# Fitting a minibinder to a phosphatase's helices

The target is a phosphotyrosine protein phosphatase I domain-containing protein from a Candidatus Rokubacteria bacterium: MSGRAEETMVTEQGKVLFVCLHGSAKSLIAAEYFNRLAAARGLAARATSVGTEPDDAIPPRVTQGLQDDGIDVAGRRPRRPAPADVEAAAVVVTFGCDLGELAARAPRIERWDDVPLVSEDFRRARDVIVARVTGLLRDPAFAR

The starting binder has 94 residues: NKEEEERKKLFKEYEKVFKELRADALKALENLKKSKNDKKEFKKALKLAENSFWILGMMFGALFDYAPEEEKEKYEKILKKAVEEFKKILKKNQ

Modelled complex:
């Protein structure tokens, strides 16, 4: 069912924008796990990931770590946030990066500045991220 | 010391998350049972249950790494019981 009228008449479905510097590690892992957990709960909420200074490609260690988890991101390219991405998000989550002028367009920003570096320990960073994503999904904004 | 306090903090955080994910997984099993007479809905519910249990198992690994030794067996048994319930449902719907 695709109904612009339905989306206009109901509370906007929760969207999350995960933002890191390169768009290829913490934010990507967070978006992938948010979407898997939301789907497992039968929720419509979804997330995307972007980088304020995006890499040309996802680092091999991130691709391999996610592949070991059964998550295929091969061929994906990190991208820069557009104003529309920020405006569409119910929550914007940053991983120690600066949205600059785009920050004013976000209705809500959460700063996850204490997530371990993925380059140092993929599993530790992933585990912290998954715990934070689980906590985020407690928010009633995403209950649908 | 500070390192031990940090580990205890992570244990408490992972414990809370594990309990939530266990509740999710058990709810996914309820939905799977409700779908037993609809082949299409059963297949959809099965994928959601499998996703729930995968995430639960991953978080169990994190919890186990930080749990005090005396608590590890408790959480192993909790996970095992949830997995056995999943297997039981699959066996009944062969």
């Amino acid at each position: 069912m695709s109904g612009r009228a339905e989306e206009t008449m109901v509370t906007e479905q929760g969207k999350v924008l995960f933002v890191c510097l390169h768009g290829s590690a913490k934010s990507l892992i967070a978006a992938e796990y948010f979407n898997r957990l939301a789907a497992a709960r039968g929720l419509a909420a979804r997330a995307t990931s972007v980088g304020t200074e995006p890499d040309d490609a996802i680092p091999p260690r991130v691709t391999q770590g996610l592949q070991d988890d059964g998550i295929d991101v091969a061929g994906r390219r990190p991208r820069r946030p557009a104003p529309a991405d920020v405006e569409a998000a119910a929550v914007v989550v940053t991983f120690g990066c600066d949205l600059g002028e785009l920050a004013a367009r976000a209705p809500r920003i959460e700063r996850w500045d204490d997530v371990p570096l993925v380059s140092e320990d993929f599993r530790r960073a992933r585990d912290v991220i998954v715990a934070r994503v689980t906590g985020l999904l407690r928010d009633p904004a995403f209950a649908r | 010391n500070k390192e031990e306090e940090e580990r205890k903090k992570l244990f408490k955080e992972y414990e809370k998350v594990f309990k939530e994910l266990r509740a999710d997984a058990l709810k996914a099993l309820e939905n799977l049972k409700k779908s037993k007479n609809d082949k299409k809905e059963f297949k959809k519910a099965l994928k959601l249950a499998e996703n729930s249990f995968w995430i639960l198992g991953m978080m169990f690994g994190a919890l186990f790494d930080y749990a005090p030794e005396e608590e590890k067996e408790k959480y192993e048994k909790i996970l095992k019981k949830a997995v056995e319930e999943f297997k039981k449902i699959l066996k009944k719907n062969q």

Binder helix 1 lies along target Ala131 and Thr134, reaching Arg41 and Arg138. Helix 2 crosses target Tyr33, Arg36, Leu37, Asp127 and Val130. All structures and binding outcomes here are computed, with nothing measured in the lab.

Each design adds substitutions to the reference, the best binder so far.

## Helix 1 and the Asp127 edge

Would E20K with A62P be a predicted gain or loss for binding?

Result: A large loss, with no reliable pose. Binder Glu20 forms salt bridges with target Arg41 and Arg138, which lysine probably repels. Proline may also distort helix 2, where Ala62 meets target Asp127.

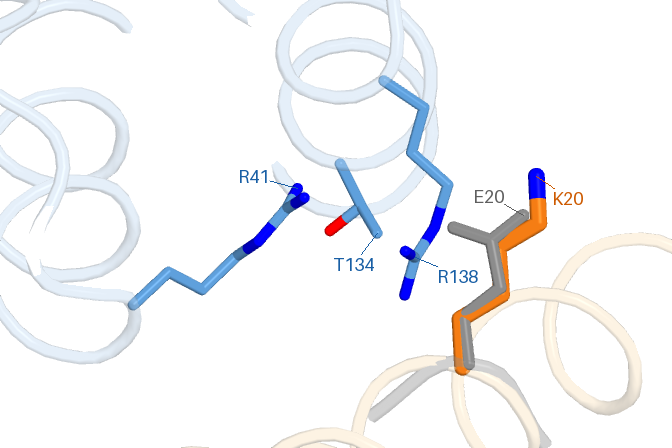
E20K near target Arg41, Thr134 and Arg138, with the old side chain gray, the new one orange and target residues blue. Each close-up shows one of several predicted models, with close polar atoms joined by dashes; the description keeps to bonds found in a majority of the models.

Is it correct that the Y14K, V17I variant is predicted to outperform the reference?

Result: Incorrect; it falls far behind, and its placement is uncertain. Binder Tyr14 rests on target Asp127 and Ala131, and Val17 on Ala131 and Thr134. Losing the ring or enlarging the valine could spoil that fit.

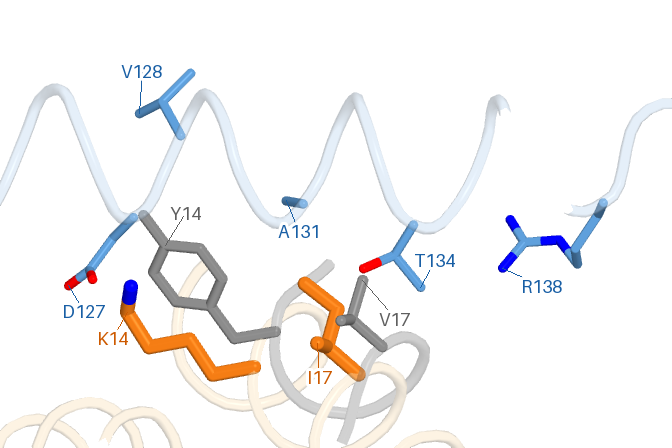
Y14K and V17I near target Asp127, Ala131 and Thr134.

Is the K16Q, V17Y, E20L variant a stronger or weaker predicted binder?

Result: Much weaker, without a dependable pose. Glutamine removes binder Lys16's positive charge beside target Arg138, but leucine cannot keep Glu20's salt bridges, and tyrosine may crowd target Ala131 and Thr134.

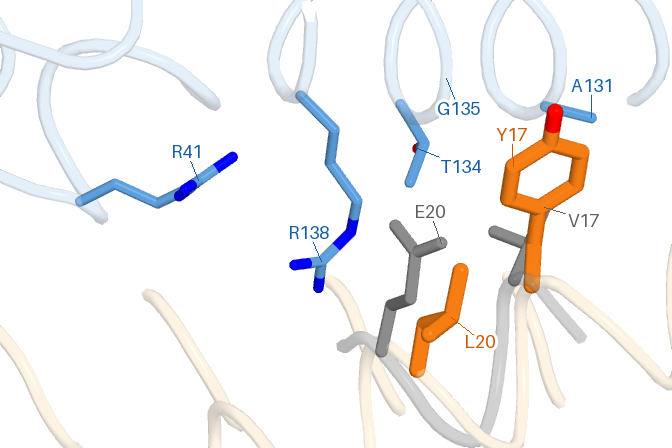
V17Y and E20L near target Arg41, Ala131, Thr134 and Arg138.

Would Y14V, S52M and A62R bring a modelled gain or loss?

Result: A large loss, leaving the binding mode unresolved. Binder Ser52 only grazes target Ala40, while Tyr14 and Ala62 both press on target Asp127. Shrinking one and enlarging the other may disrupt that packing.

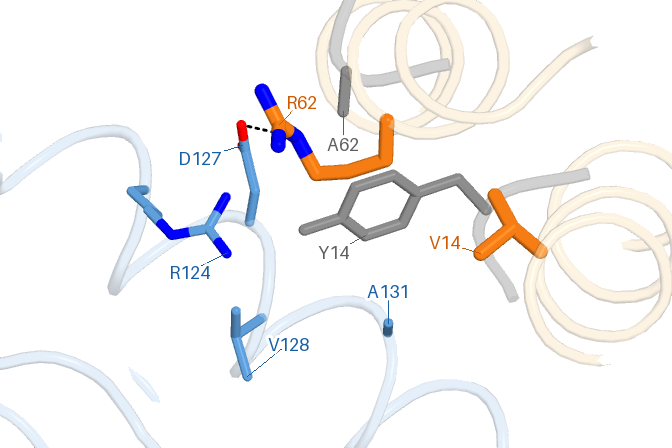
Y14V and A62R near target Arg124, Asp127 and Ala131.

Is E13N with A62E expected to outperform the reference?

Result: No; it does far worse, with no trustworthy pose. Binder Glu13 originally touches target Ala131. Glutamate at 62 would bring bulk and like charge toward target Asp127, though either substitution could be responsible.

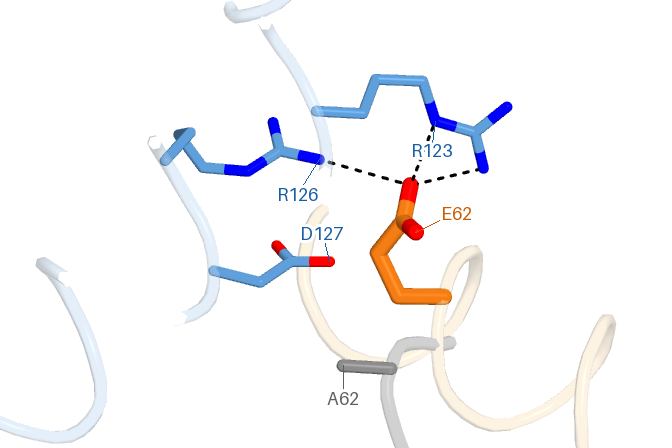
A62E near target Arg123, Arg126 and Asp127.

## Helix 2, from Ala40 to Val130

Is the L48M variant predicted to bind more strongly or more weakly?

Result: Neither; it is about on par. Binder Leu48 skims target Ala39 and Ala40, and methionine extends that faint contact to Arg41 and Gly42. Binder Trp54 picks up target Arg36, but the starting design remains the reference.

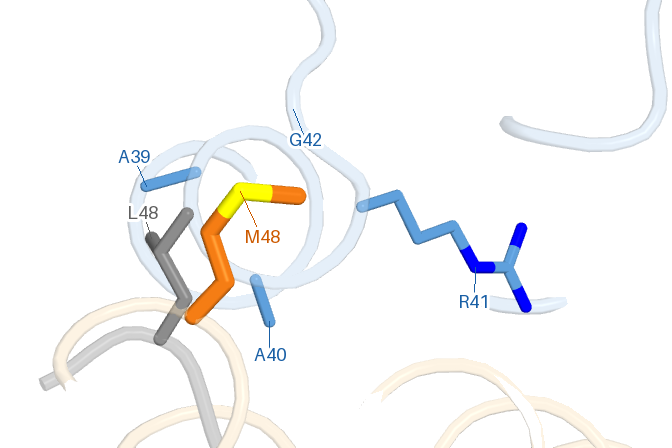
L48M near target Ala39, Ala40, Arg41 and Gly42.

Would S52E, M59F and A62G be a computed gain or loss?

Result: A loss. Binder Glu52 gains a salt bridge to target Arg41, and Phe59 extends Met59's contact with target Val130 to Asp127 and Ala131. However, Gly62 gives up its packing on Asp127. The pose shifts, taking binder Glu13 and Tyr14 off target Ala131 and toward Arg124, which may outweigh the new contacts.

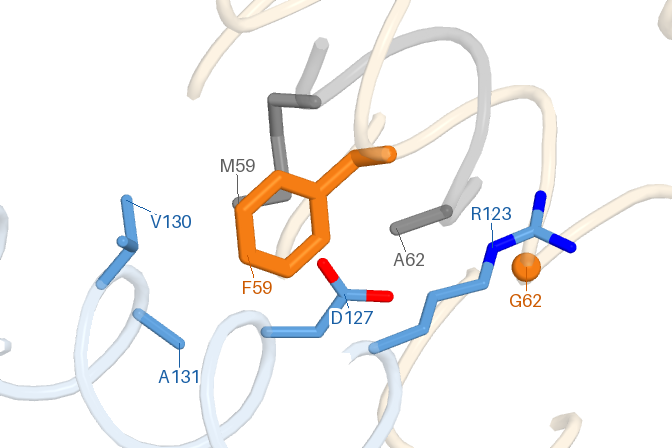
M59F and A62G near target Arg123, Asp127, Val130 and Ala131.

Is L48M with N51D predicted to outperform the reference?

Result: Yes, and it becomes the new reference. Binder Met48 now settles on target Ala40, while Asp51 and Trp54 lie against target Arg36, which Asn51 only brushes. An acid plausibly suits that arginine. Since L48M alone is neutral, the benefit may come from N51D or from the pairing.

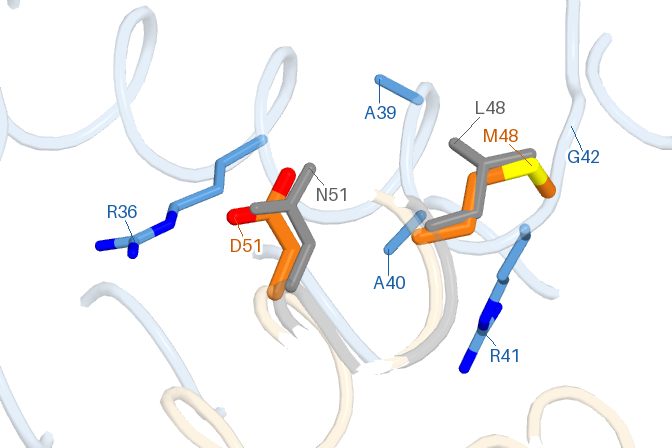
L48M and N51D near target Arg36, Ala39 and Ala40.

Is the E13R, M58E, A62N variant a stronger or weaker modelled binder?

Result: Far weaker, with no credible pose. Binder Met58 nestles among target Tyr33, Arg126 and Val130, where burying a charge could be costly. The other substitutions may disturb packing on target Ala131 and Asp127.

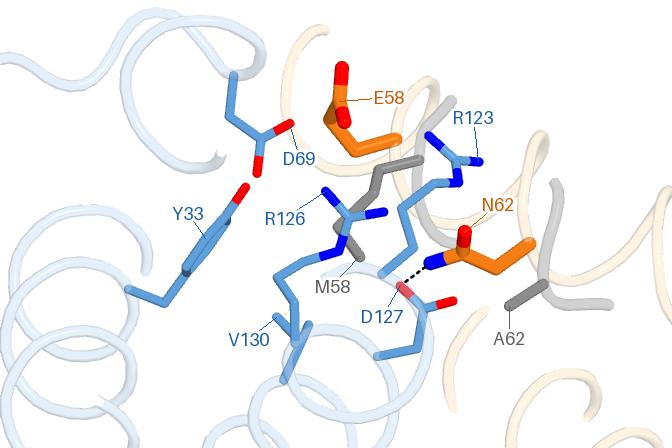
M58E and A62N near target Tyr33, Arg126, Asp127 and Val130.

Would M58L be a predicted gain or loss?

Result: Neither one, so Met58 stays. Leucine touches the same target residues, Tyr33, Arg126 and Val130, suggesting that either nonpolar side chain fills this space adequately.

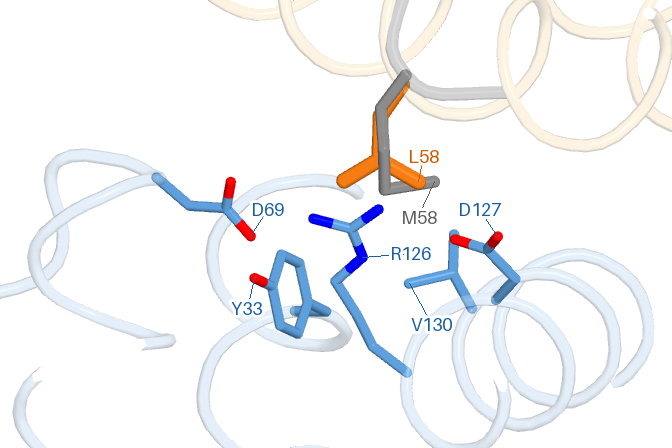
M58L near target Tyr33, Arg126 and Val130.

## The arginines and the Tyr33 patch

Is E20R with D24V expected to outperform the reference?

Result: No; it underperforms badly. Binder Arg20 puts like charge beside target Arg138, where glutamate forms a salt bridge. Val24 still touches target Arg41 but loses aspartate's ionic pairing, and binder Glu13 leaves target Ala131. The charge reversal is a likely contributor, though it is not tested alone.

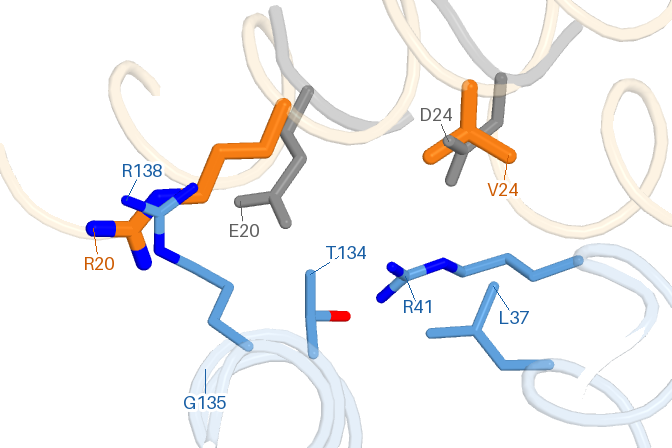
E20R and D24V near target Arg41 and Arg138.

Is the M48N, W54Y variant a stronger or weaker predicted binder?

Result: About on par, and neither substitution is kept. Binder Asn48 touches target Ala40 as methionine does. Tyr54 preserves tryptophan's packing on target Arg36 and Asp69 and adds a hydrogen bond to Asp69, without evident benefit.

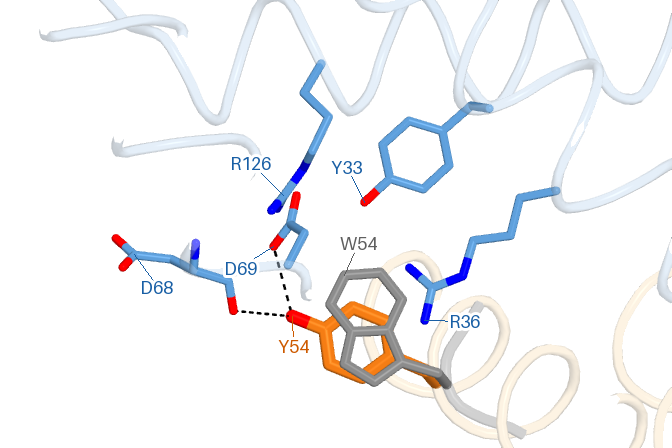
W54Y near target Tyr33, Arg36 and Asp69.

Would I55F be a modelled gain or loss?

Result: A gain, and it carries forward. Binder Ile55 contacts target Arg36 and Leu37, while phenylalanine also reaches Tyr33 and Val130. The larger ring appears to fill this mostly nonpolar patch better, even though binder Leu21 loses touch with Leu37, and Met58 with Tyr33.

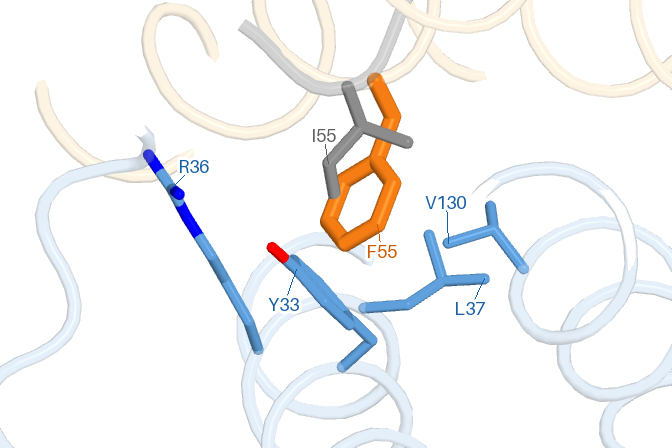
I55F near target Tyr33, Arg36, Leu37 and Val130.

Is it correct that V17A, E20D and W54F together are predicted to outperform the reference?

Result: Correct, and all are kept. Each smaller side chain retains its target partners: Ala17 on Ala131 and Thr134, Asp20 bridging Arg41 and Arg138, and Phe54 on Tyr33, Arg36 and Asp69.

Elsewhere, binder Tyr14 reaches target Val128, and binder Lys16 moves away from target Arg138. Binder Lys9 pairs with target Asp114, although it also approaches Arg132's like charge. Helix 1 may sit more snugly, but no single substitution can take the credit.

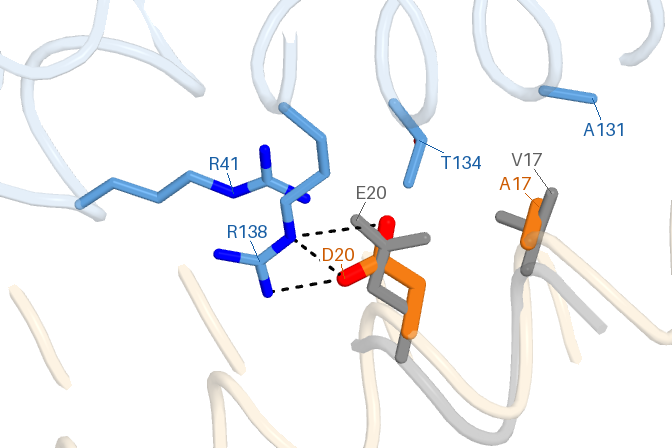
V17A and E20D near target Arg41, Ala131, Thr134 and Arg138.

Is the D24I variant expected to bind more strongly or more weakly?

Result: Neither, so Asp24 stays. Isoleucine keeps the packing on target Arg41 but gives up salt bridges to Arg41 and Arg138. Binder Asp20 also loses its bridge to Arg41. The charge at 24 seems dispensable here.

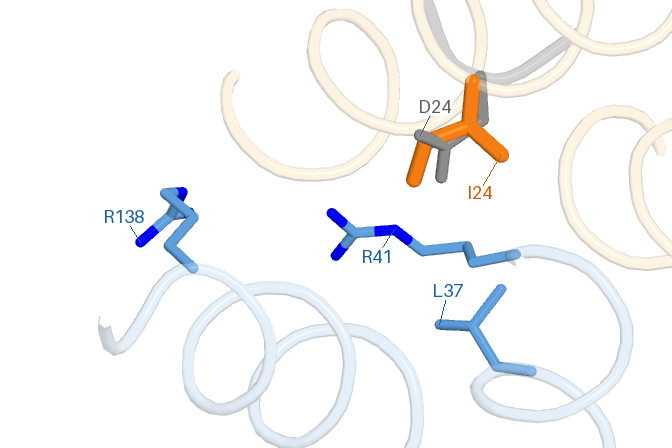
D24I near target Leu37, Arg41 and Arg138.

Would F54D with Y66E be a computed gain or loss?

Result: Neither one, and the reference stands. Binder Asp54 makes no lasting contact where phenylalanine touches target Tyr33, Arg36 and Asp69. Glu66 replaces tyrosine's hydrogen bond to target Arg124 with a salt bridge. The effects may cancel, or both may be small.

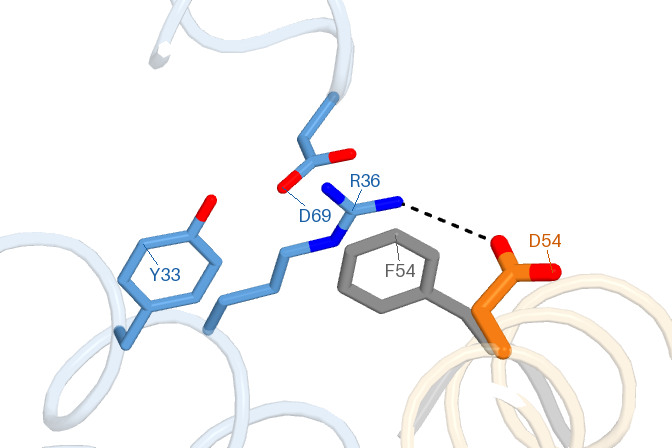
F54D near target Tyr33, Arg36 and Asp69.

Is D51N predicted to outperform the reference?

Result: No; performance is on par, and Asp51 stays. Asparagine trades the salt bridge with target Arg36 for a hydrogen bond and leans on target Ala40. The charge therefore looks optional in this setting, leaving the earlier gain from L48M with N51D only partly explained.

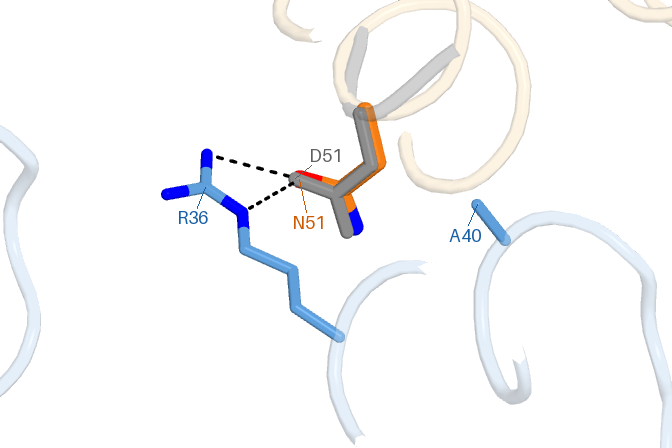
D51N near target Arg36 and Ala40.

## What this target wants

The best design carries V17A, E20D, L48M, N51D, W54F and I55F: NKEEEERKKLFKEYEKAFKDLRADALKALENLKKSKNDKKEFKKALKMAEDSFFFLGMMFGALFDYAPEEEKEKYEKILKKAVEEFKKILKKNQ

Its interface is modelled with confidence, and its predicted binding is far better than the starting design's.

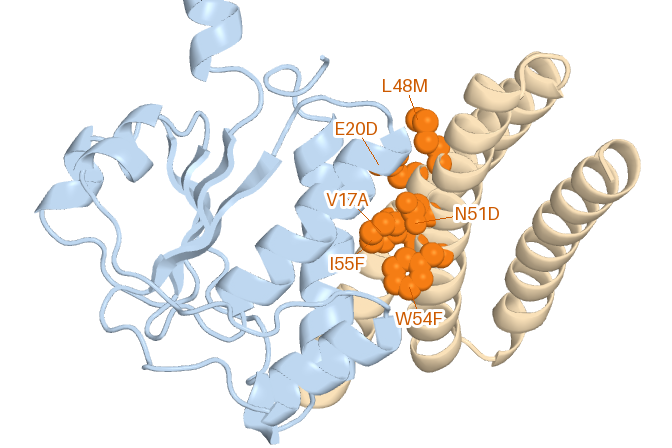
The final complex, with the target pale blue, the binder pale orange and side chains that differ from the start as orange spheres.

The predictions favor a nonpolar center. The clearest evidence is for phenylalanine at binder position 55, spanning target Tyr33, Leu37 and Val130. Beside it, position 58 accepts methionine or leucine, and Met59 covers target Val130 and Ala131.

They also favor an acid at binder position 20 facing target Arg41 and Arg138, a small residue at 17 against target Ala131 and Thr134, and Tyr14 and Ala62 against target Asp127. These preferences are less certain because they come from combined substitutions. Binder positions 24, 48, 51, 54 and 66 appear more forgiving.

The changes to avoid are those that accompany predicted losses: positive charge at 20, extra bulk at 17, an acid at 58, and replacement of Tyr14 or Ala62.